Researcher: The target is a stress-response A/B barrel domain-containing protein from Actinomycetes: MTVHMGMLTLVETSTLADRESIRDGLEALVGVVPGLEKADVHFDLGLKDGNAALVFAMTFDSEESWRGYGAHPAHVAVIQERIAPVLASKSFVQIDGPLA

The starting antibody Fv, with heavy (HC) and light (LC) chains each numbered sequentially, is: VH: DVQLQESGPSLVKPSQTLSLTCSVTGDSVSSNLWSWIRKFPGNRLEYMGYVFGEDIANYNPSLKSRISITRDTSKNQYYLDLNSVTTEDTATYYCANNPPEYWGQGTLVTVSA VL: DIVLTQSPATLSVTPGNSVSLSCRASQSVGDLLHWYQQKSHESPRLLIKYASRRVSGIPSRFRGRGRGTRFRLSINSVETEDFGMYFCQQIGGPSITFGGGTKLEIK

Predicted starting complex, target first:
């Protein structure tokens, strides 16, 4: 299993609705993107200034499935329509799963 | 509003490379999804491919060995190169954004000896 | 590739009547399906995004529905400006594809 994990920092003008739109878009990719088994998306609690706005963990059955996800039109649509308009910065990692 | 306009030759000989330019105003070619679509005689549409962001490209598998979509951000243009054309590549070619919402006018390209 | 089959290929209708156009996907695409209209000598026009979300400026007589493999575009009380080609497009597969189109023509 391969987990693609990321933290997204959003622009200061972003809203709760923007974070919800990103979560809904990422979760909806399960059952659409081949080999994507799970999408875990959680919002930051706001306990410290400067935190990312949300974290996601996308769990794939294989590294090959993760490679196909990168250019998949459904994923690209989530990026272009929901993430890019409000994105300030991002950080990603791919690790062995599951996360437990 | 976003505007797109295709330019390039209207006649290409078999085995040559079809090269088209899309000029974009109202948005940056560096920041969104930019695509090429063609319509064959008989009203069949084919999605040829797109470029997105810094380094993502997605090409129709039937064209993958012949197609290249590239960008020039300084001119705010993006390009279609389709190698080794045949008469079956005769079509009206459109450039478009995502999903697409804005389309160019379309340019008829005839492949004929 | 996900094949989109549109039916019927041609639909003849008298203005004022209502019609329903079908698009069937060879695999589930969720709601990741769009509808376009193309009139003679024009570029395609996006009508419906994500199966059911009408684009701003599109008349309310156009309605989309469906999920998975079966989708429909309904046009209530067809007007003369509605005649032309209609295409569905999916973005749920690894490659984007269009359906073969339905020609809506005057009866």
């Amino acid at each position: 299993m391969t987990v693609h994990m990321g933290m997204l920092t959003l622009v200061e003008t972003s809203t709760l609705a923007d974070r919800e739109s990103i979560r809904d878009g990422l979760e909806a990719l399960v059952g659409v993107v081949p080999g994507l088994e799970k999408a875990d998306v959680h919002f930051d609690l706001g306990l410290k200034d400067g935190n990312a706005a949300l974290v996601f963990a996308m769990t794939f059955d294989s590294e090959e499935s993760w490679r196909g996800y990168g250019a998949h039109p459904a994923h690209v649509a989530v990026i272009q329509e929901r993430i890019a308009p409000v994105l300030a910065s991002k950080s990603f990692v791919q690790i062995d799963g599951p996360l437990a | 509003d976003v505007q797109l306009q295709e330019s390039g030759p209207s006649l290409v000989k078999p085995s040559q490379t079809l090269s088209l330019t899309c000029s974009v105003t109202g948005d940056s070619v560096s920041s969104n999804l930019w695509s090429w679509i063609r319509k064959f005689p008989g009203n069949r549409l084919e999605y040829m491919g797109y470029v997105f962001g810094e380094d993502i490209a997605n090409y129709n598998p039937s064209l993958k060995s012949r197609i290249s979509i590239t960008r020039d951000t300084s001119k705010n243009q993006y390009y279609l190169d389709l190698n080794s054309v045949t008469t079956e590549d005769t079509a009206t070619y459109y450039c478009a954004n995502n999903p697409p919402e804005y389309w160019g006018q379309g340019t008829l390209v005839t492949v004929s000896a | 590739d996900i094949v989109l089959t549109q039916s019927p290929a041609t639909l003849s209708v008298t203005p004022g009547n209502s019609v329903s156009l079908s698009c069937r996907a060879s695999q589930s695409v969720g709601d990741l399906l769009h509808w376009y209209q193309q009139k003679s000598h024009e570029s395609p026009r996006l009508l419906i995004k994500y199966a059911s979300r009408r684009v701003s400026g599109i008349p309310s007589r156009f309605r989309g529905r469906g999920r998975g493999t079966r989708f429909r575009l309904s046009i209530n009380s067809v007007e003369t400006e509605d005649f032309g080609m209609y295409f569905c497009q999916q973005i749920g597969g690894p490659s984007i594809t269009f359906g073969g189109g339905t020609k809506l023509e005057i009866k």

Modeller: All structures and binding outcomes here come from computation, not experiment.

Researcher: Take HC Y50M/N98Y with LC G93E. HC Y50 hydrogen-bonds to the target's A71 backbone and packs against V76, HC N98 bonds to target Q80, and LC G93 grazes target H72 and P73.

Modeller: This candidate is predicted to bind much worse. No reliable pose emerges, and the mutations' effects cannot be separated.

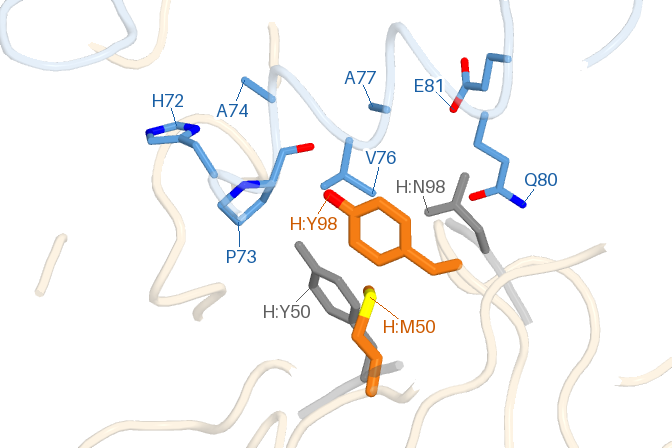
HC N98Y/Y50M overlaid on the parent's pose near target P73, V76 and Q80, with old side chains gray, new ones orange and target residues blue. Each close-up shows one of several predicted models, with close polar atoms joined by dashes; only those that persist from model to model count as bonds in the text.

Researcher: What about HC Y50K with LC Y50F/I91R? LC Y50 hydrogen-bonds to target E81, and LC I91 makes a backbone bond with target A74.

Modeller: Predicted affinity falls sharply, and the pose is uncertain. Losing both tyrosine hydroxyls and putting charges near nonpolar residues could each contribute.

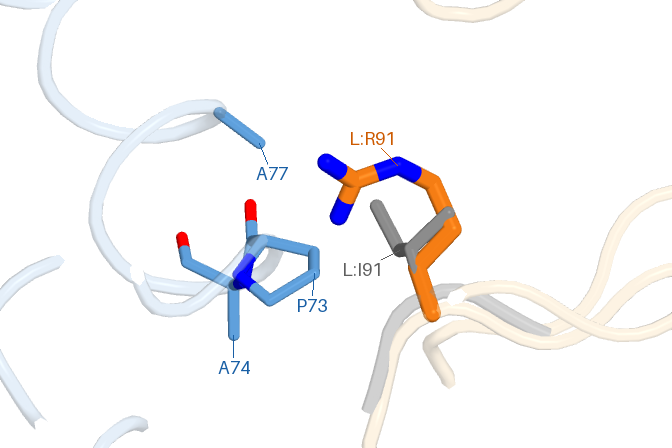
LC I91R overlaid on the parent's pose near target P73, A74 and A77.

Researcher: And HC Y50L alone, replacing the tyrosine against target A71 and V76?

Modeller: It is predicted to be severely damaging, with no dependable pose. Leucine probably cannot replace the ring's packing or the hydroxyl's reach.

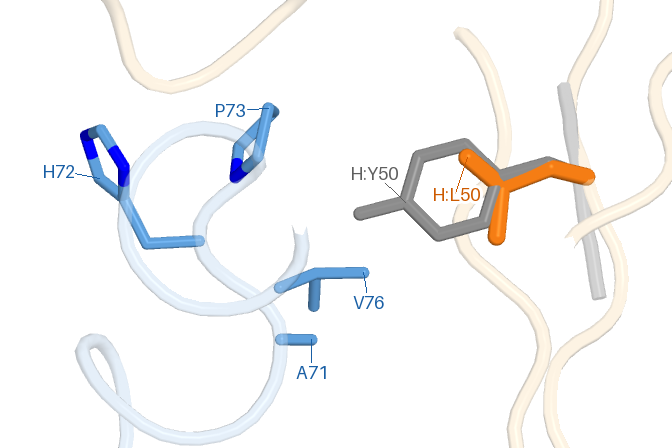
HC Y50L overlaid on the parent's pose near target A71, P73 and V76.

Researcher: LC G93L changes the CDR-L3 glycine skimming target H72 and P73.

Modeller: It scores far below the parent, without a settled pose. The loop may need glycine's small size or backbone freedom.

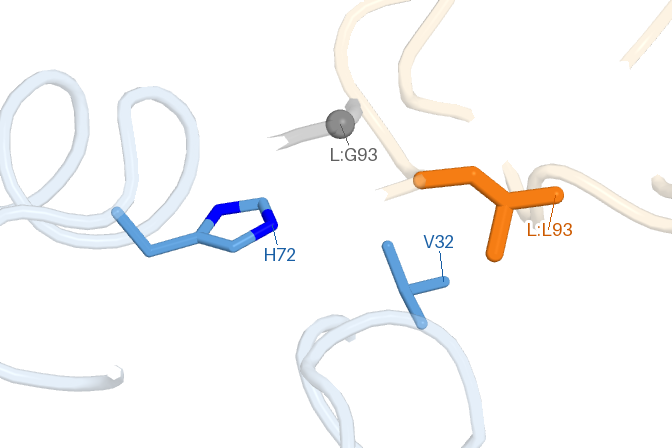
LC G93L near target V32 and H72.

Researcher: How does LC G30T fare? That CDR-L1 glycine has no steady target contact.

Modeller: Predicted affinity rises sharply, making this the parent. Threonine only brushes target V32, too little to explain the gain; it may also steady the loop.

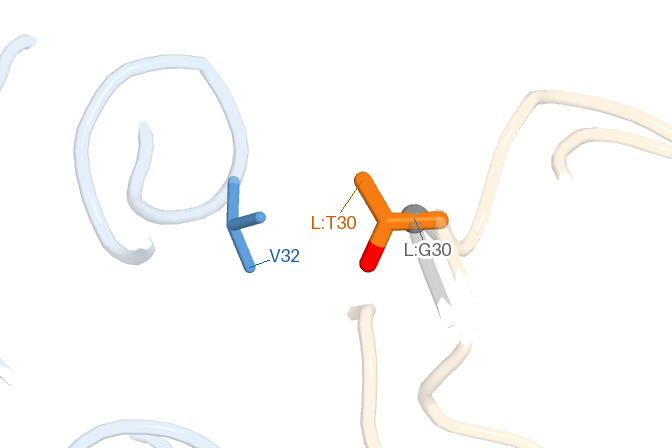
LC G30T beside target V32.

Researcher: Consider HC N32G/A57N with LC I91L. HC N32 hydrogen-bonds to target Q80, HC A57 grazes target A71, and LC I91 bonds to target A74's backbone.

Modeller: The set is predicted to improve binding and carries forward. LC L91 packs against target P73, HC N57 still grazes A71, and HC positions 32 and 98 lose their bonds to Q80. Nonpolar packing may compensate, but no mutation earns individual credit.

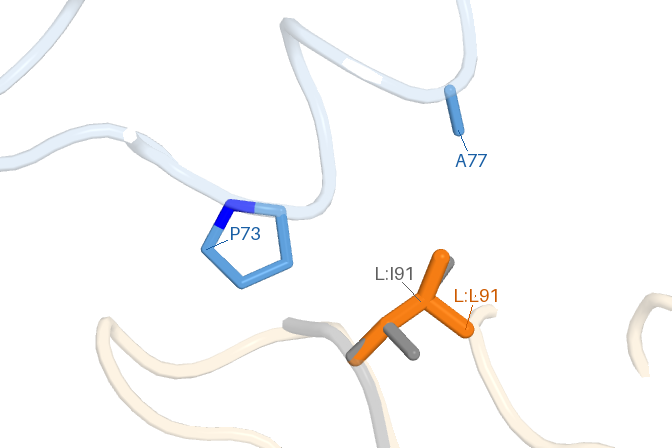
LC I91L beside target P73 and A77.

Researcher: What of HC L33F/F52Y with LC L91Y? On the target, HC L33's backbone bonds to Q80, HC F52 covers V76 and I79, and LC L91 meets P73.

Modeller: They are predicted to impair binding greatly. HC F33 packs against target V76, I79 and Q80, HC Y52 trades its packing for a bond to target K90, and LC Y91 spans target P73, A74 and A77. Despite the added contacts, the bulkier groups may fit poorly.

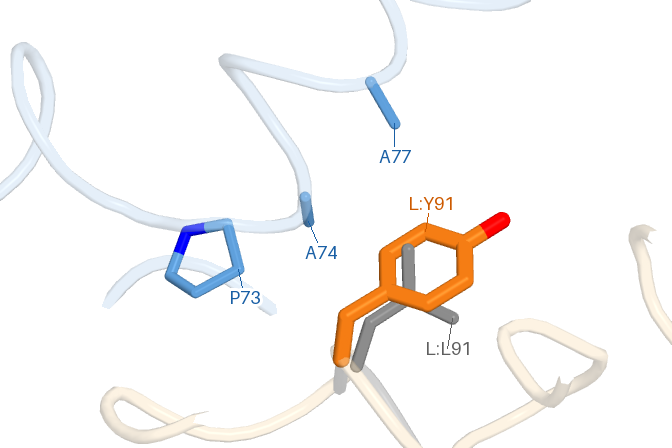
LC L91Y beside target P73, A74 and A77.

Researcher: Take HC P99F with LC D31F/L32F. Only LC L32 has a steady contact, with target V32.

Modeller: This is predicted to be advantageous and becomes the parent. HC F99 packs against target V76, A77 and E81. LC F31 covers target D24, G25, A28 and R82, while LC F32 reaches target A28, L29, V32, A74 and V78. LC T30 gains a bond to target A28's backbone, and HC N98 regains its bond to Q80. Together, the rings probably bury enough helical surface to outweigh the bonds HC Y50 and N58 lose to target A71.

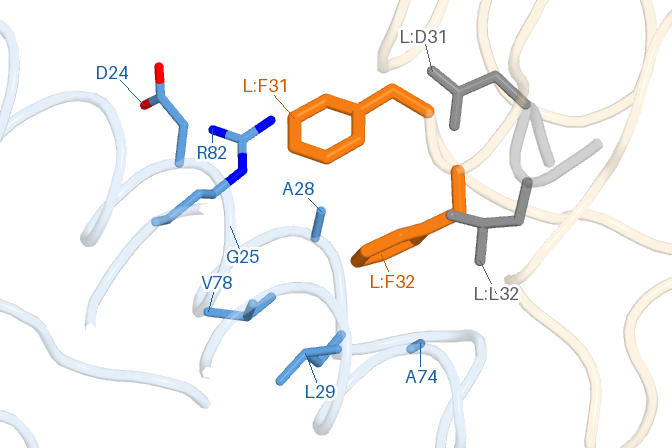
LC L32F/D31F against target D24, G25, A28, L29, V78 and R82.

Researcher: And HC G32Y/Y50F with LC G92A? On the target, HC G32 grazes Q80, HC Y50 rests on V76, and LC G92 skims V32, H72 and A74.

Modeller: The candidate scores well below the parent. HC Y32 packs against target Q80, HC F50 adds P73, and LC A92 meets V32 and bonds to H72. However, LC T30, F31 and F32 each lose some packing, suggesting that CDR-L1 is displaced.

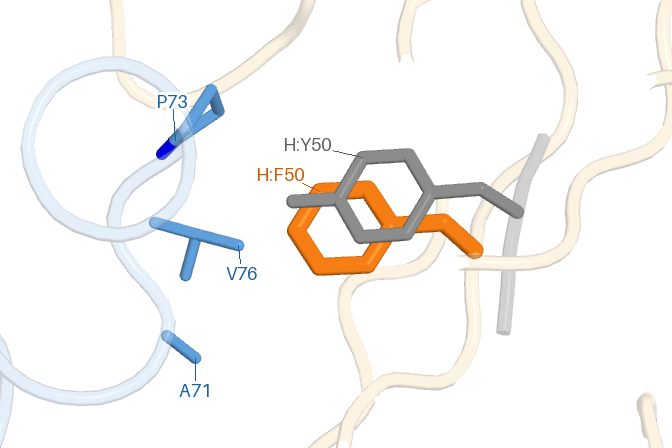
HC Y50F beside target A71, P73 and V76.

Researcher: What does LC G93M do at the glycine beside target H72 and P73?

Modeller: It is predicted to bind worse. Methionine adds no firm contact; LC P94 gains target H72, while HC F99 leaves target E81. Its flexibility may make it less disruptive than leucine, but glycine still appears preferable.

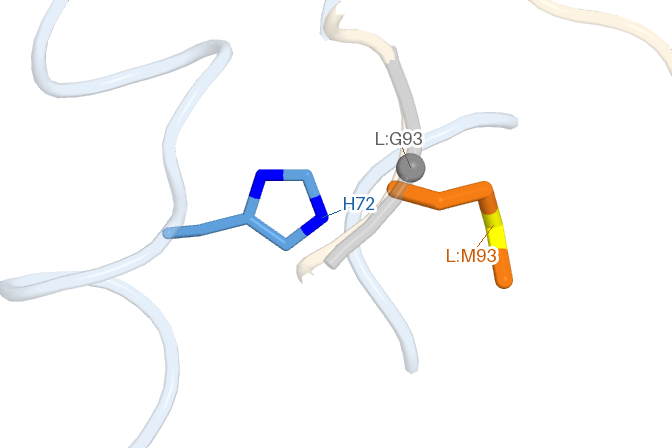
LC G93M near target H72.

Researcher: Consider HC I56V with LC L91P/G93E. HC I56 grazes target G70 and A71, LC L91's backbone bonds to target A74, and LC G93 skims target H72 and P73.

Modeller: Predicted affinity drops steeply, leaving no credible pose. Proline lacks a backbone NH and could distort CDR-L3, though replacing the glycine is also suspect.

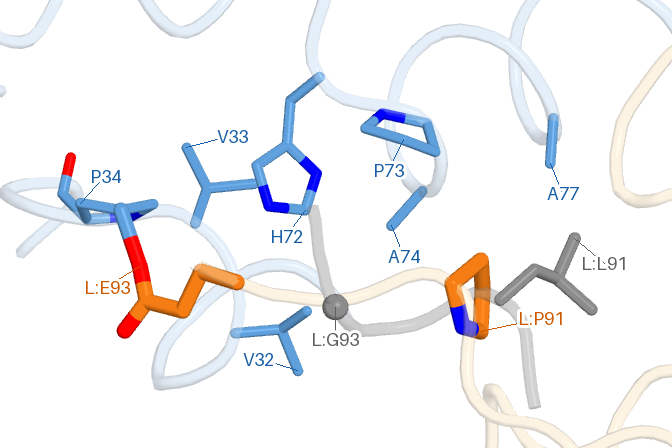
LC G93E/L91P near target H72, P73, A74 and A77.

Researcher: How about HC F99S with LC T30I/L91F? On the target, HC F99 covers V76, A77 and E81, LC T30 bonds to A28 and touches V32, and LC L91 bonds to A74.

Modeller: They are predicted to be very damaging. HC S99 bonds to target E81, LC I30 packs against G31 and V32 without the A28 bond, and LC F91 adds P73 and A77. These gains probably cannot replace the lost ring and threonine hydroxyl.

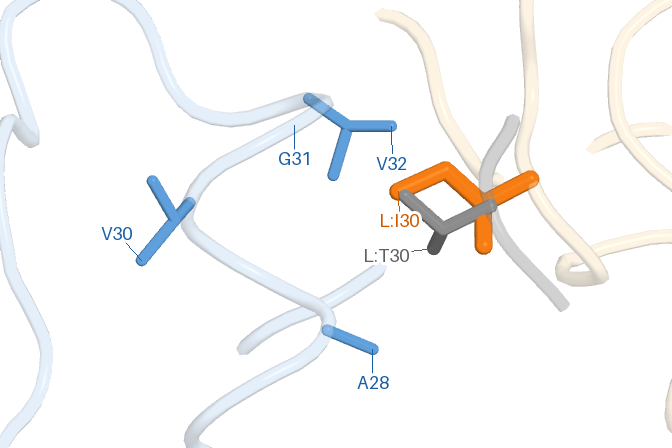
LC T30I near target A28, G31 and V32.

Researcher: And LC L91R alone, at that backbone bond to target A74?

Modeller: It is predicted to bind far worse. The bond survives, but HC F99 leaves target V76 and A77, and LC Y50 loses its bond to target E81. A long, charged side chain probably disturbs this nonpolar patch.

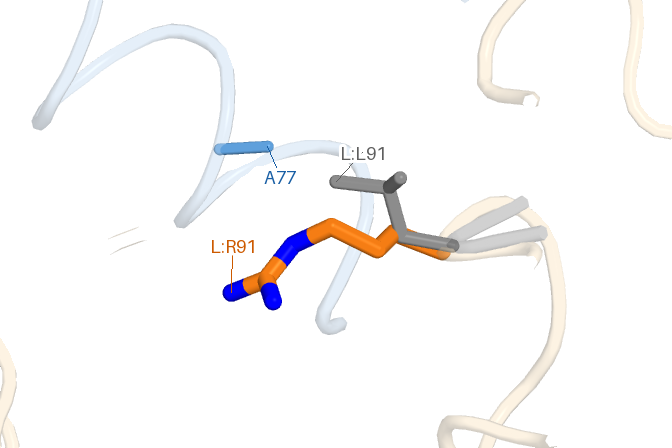
LC L91R beside target A77.

Researcher: LC F32Y adds a hydroxyl to the ring against target A28, L29, V32, A74 and V78.

Modeller: It is predicted to be tolerated, scoring about level, so the parent stays. Tyrosine bonds to target G25's backbone but loses V32 and V78, apparently an even trade.

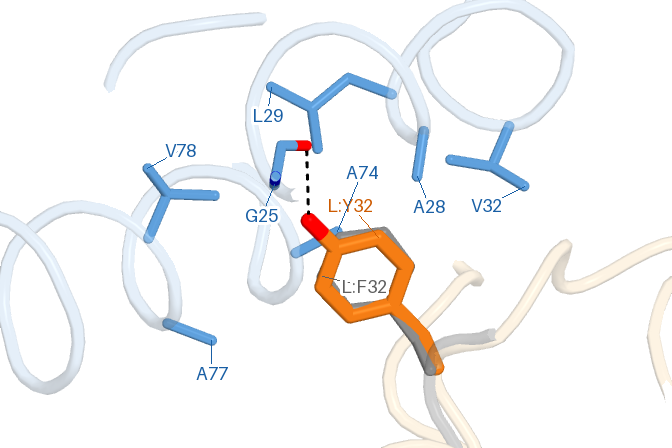
LC F32Y among target G25, A28, L29, V32 and V78.

Researcher: Take HC F52Y with LC F31H/G93H. On the target, HC F52 covers V76, I79 and Q80, LC F31 spans D24, G25, A28 and R82, and LC G93 skims H72 and P73.

Modeller: Predicted affinity falls a long way. HC Y52 and LC H93 keep similar contacts, but LC H31 merely brushes target A28. That lost packing and the replaced glycine are plausible causes.

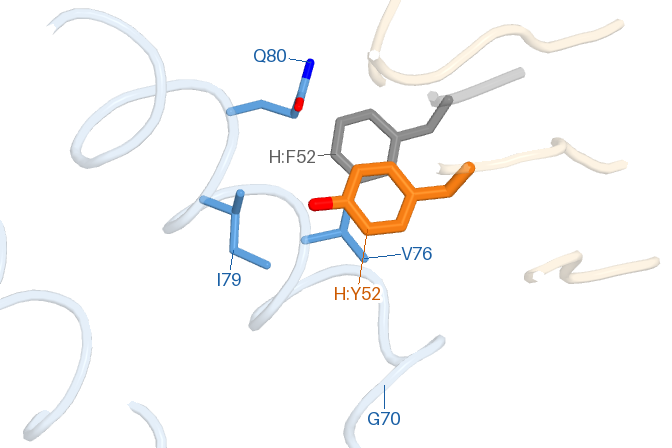
HC F52Y beside target V76, I79 and Q80.

Researcher: What about HC G32L/L33E with LC T30S? Both HC residues touch target Q80, and LC T30 holds target A28 and V32.

Modeller: This scores far below the parent. HC L32 packs against target Q80 and HC E33's backbone bonds to it, but LC S30 barely reaches A28 and V32. Threonine's methyl may help position its hydroxyl, and HC E33 adds charge near acidic target E81.

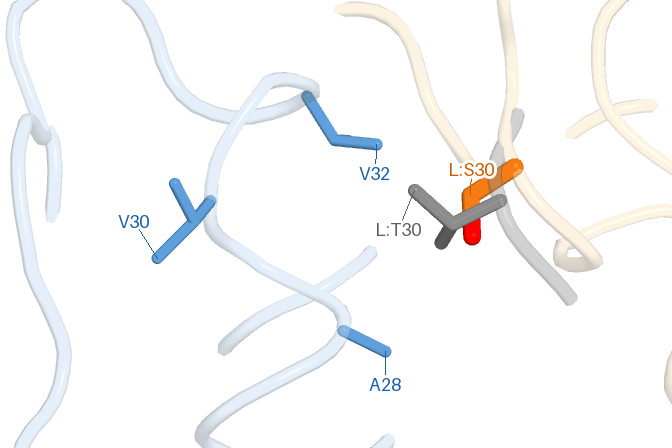
LC T30S near target A28 and V32.

Researcher: And HC I56K with LC F31D/Y50V? On the target, HC I56 grazes G70 and A71, LC F31 lies across D24, G25, A28 and R82, and LC Y50 bonds to E81 and touches R82.

Modeller: They are predicted to impair binding. HC K56 makes no steady contact, LC D31 forms a salt bridge with target R82, and LC V50 still packs there. LC H34 bonds to target E81, but LC K49 loses its salt bridge to it. The new polar contacts seem insufficient to replace the rings.

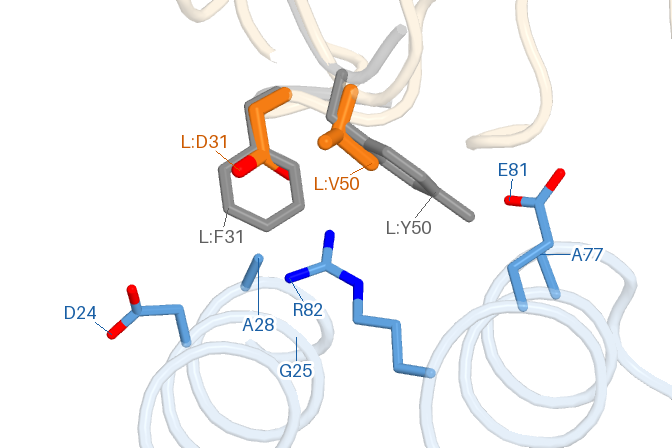
LC F31D/Y50V near target D24, A28, E81 and R82.

Researcher: Consider HC N98G with LC T30G/P94S. On the target, HC N98 bonds to Q80 and touches E81, LC T30 holds A28 and V32, and LC P94 skims H72 and P73.

Modeller: Predicted affinity falls. HC G98 loses contact, LC G30 only grazes target V32, and LC S94's contacts barely change. Removing the side chains bonded to target Q80 and A28 probably contributes.

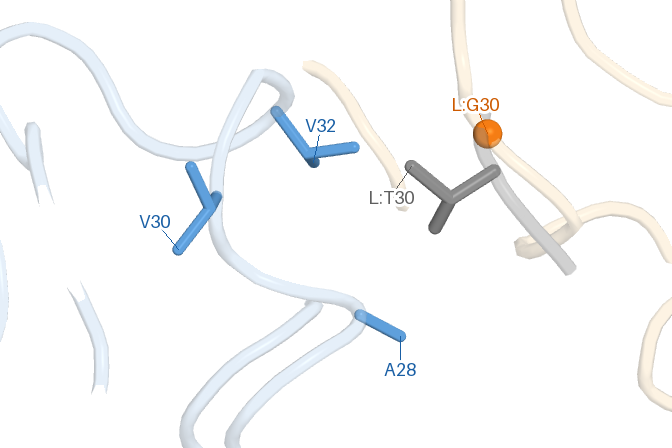
LC T30G near target A28 and V32.

Researcher: Which design is best overall?

Modeller: The parent carrying HC N32G/A57N/P99F and LC G30T/D31F/L32F/I91L, which has a confident modelled interface and is predicted to bind far better than the start: VH: DVQLQESGPSLVKPSQTLSLTCSVTGDSVSSGLWSWIRKFPGNRLEYMGYVFGEDINNYNPSLKSRISITRDTSKNQYYLDLNSVTTEDTATYYCANNFPEYWGQGTLVTVSA VL: DIVLTQSPATLSVTPGNSVSLSCRASQSVTFFLHWYQQKSHESPRLLIKYASRRVSGIPSRFRGRGRGTRFRLSINSVETEDFGMYFCQQLGGPSITFGGGTKLEIK

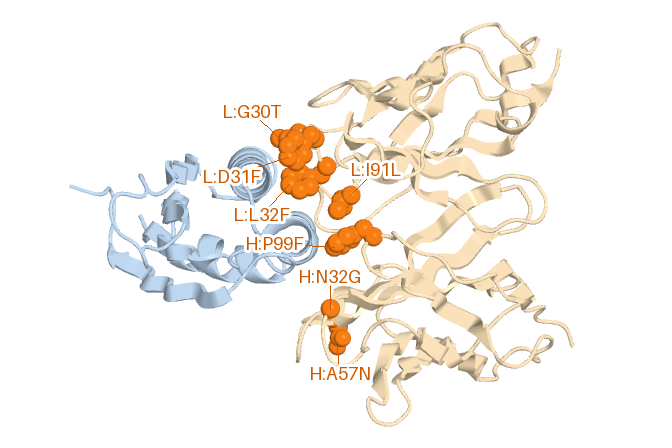
The final complex, with the target pale blue, the binder pale orange and changed side chains as orange spheres.

Researcher: What does this target want from a binder?

Modeller: The predictions favor aromatic cover over its helices: phenylalanine at LC 31 and HC 99, and phenylalanine or tyrosine at LC 32, together spanning target A28, L29 and V76 to V78. They also favor keeping HC Y50 on target V76, HC F52 on target I79, and a medium aliphatic side chain at LC 91 near target P73 and A74.

The favored polar contacts are LC T30 to target A28's backbone, HC N98 to target Q80, and LC K49 and Y50 to target E81. The predictions argue against replacing LC G93, putting arginine at LC 91 or leucine at HC 50, and, less directly, trading aromatic packing for a lone hydrogen bond or salt bridge.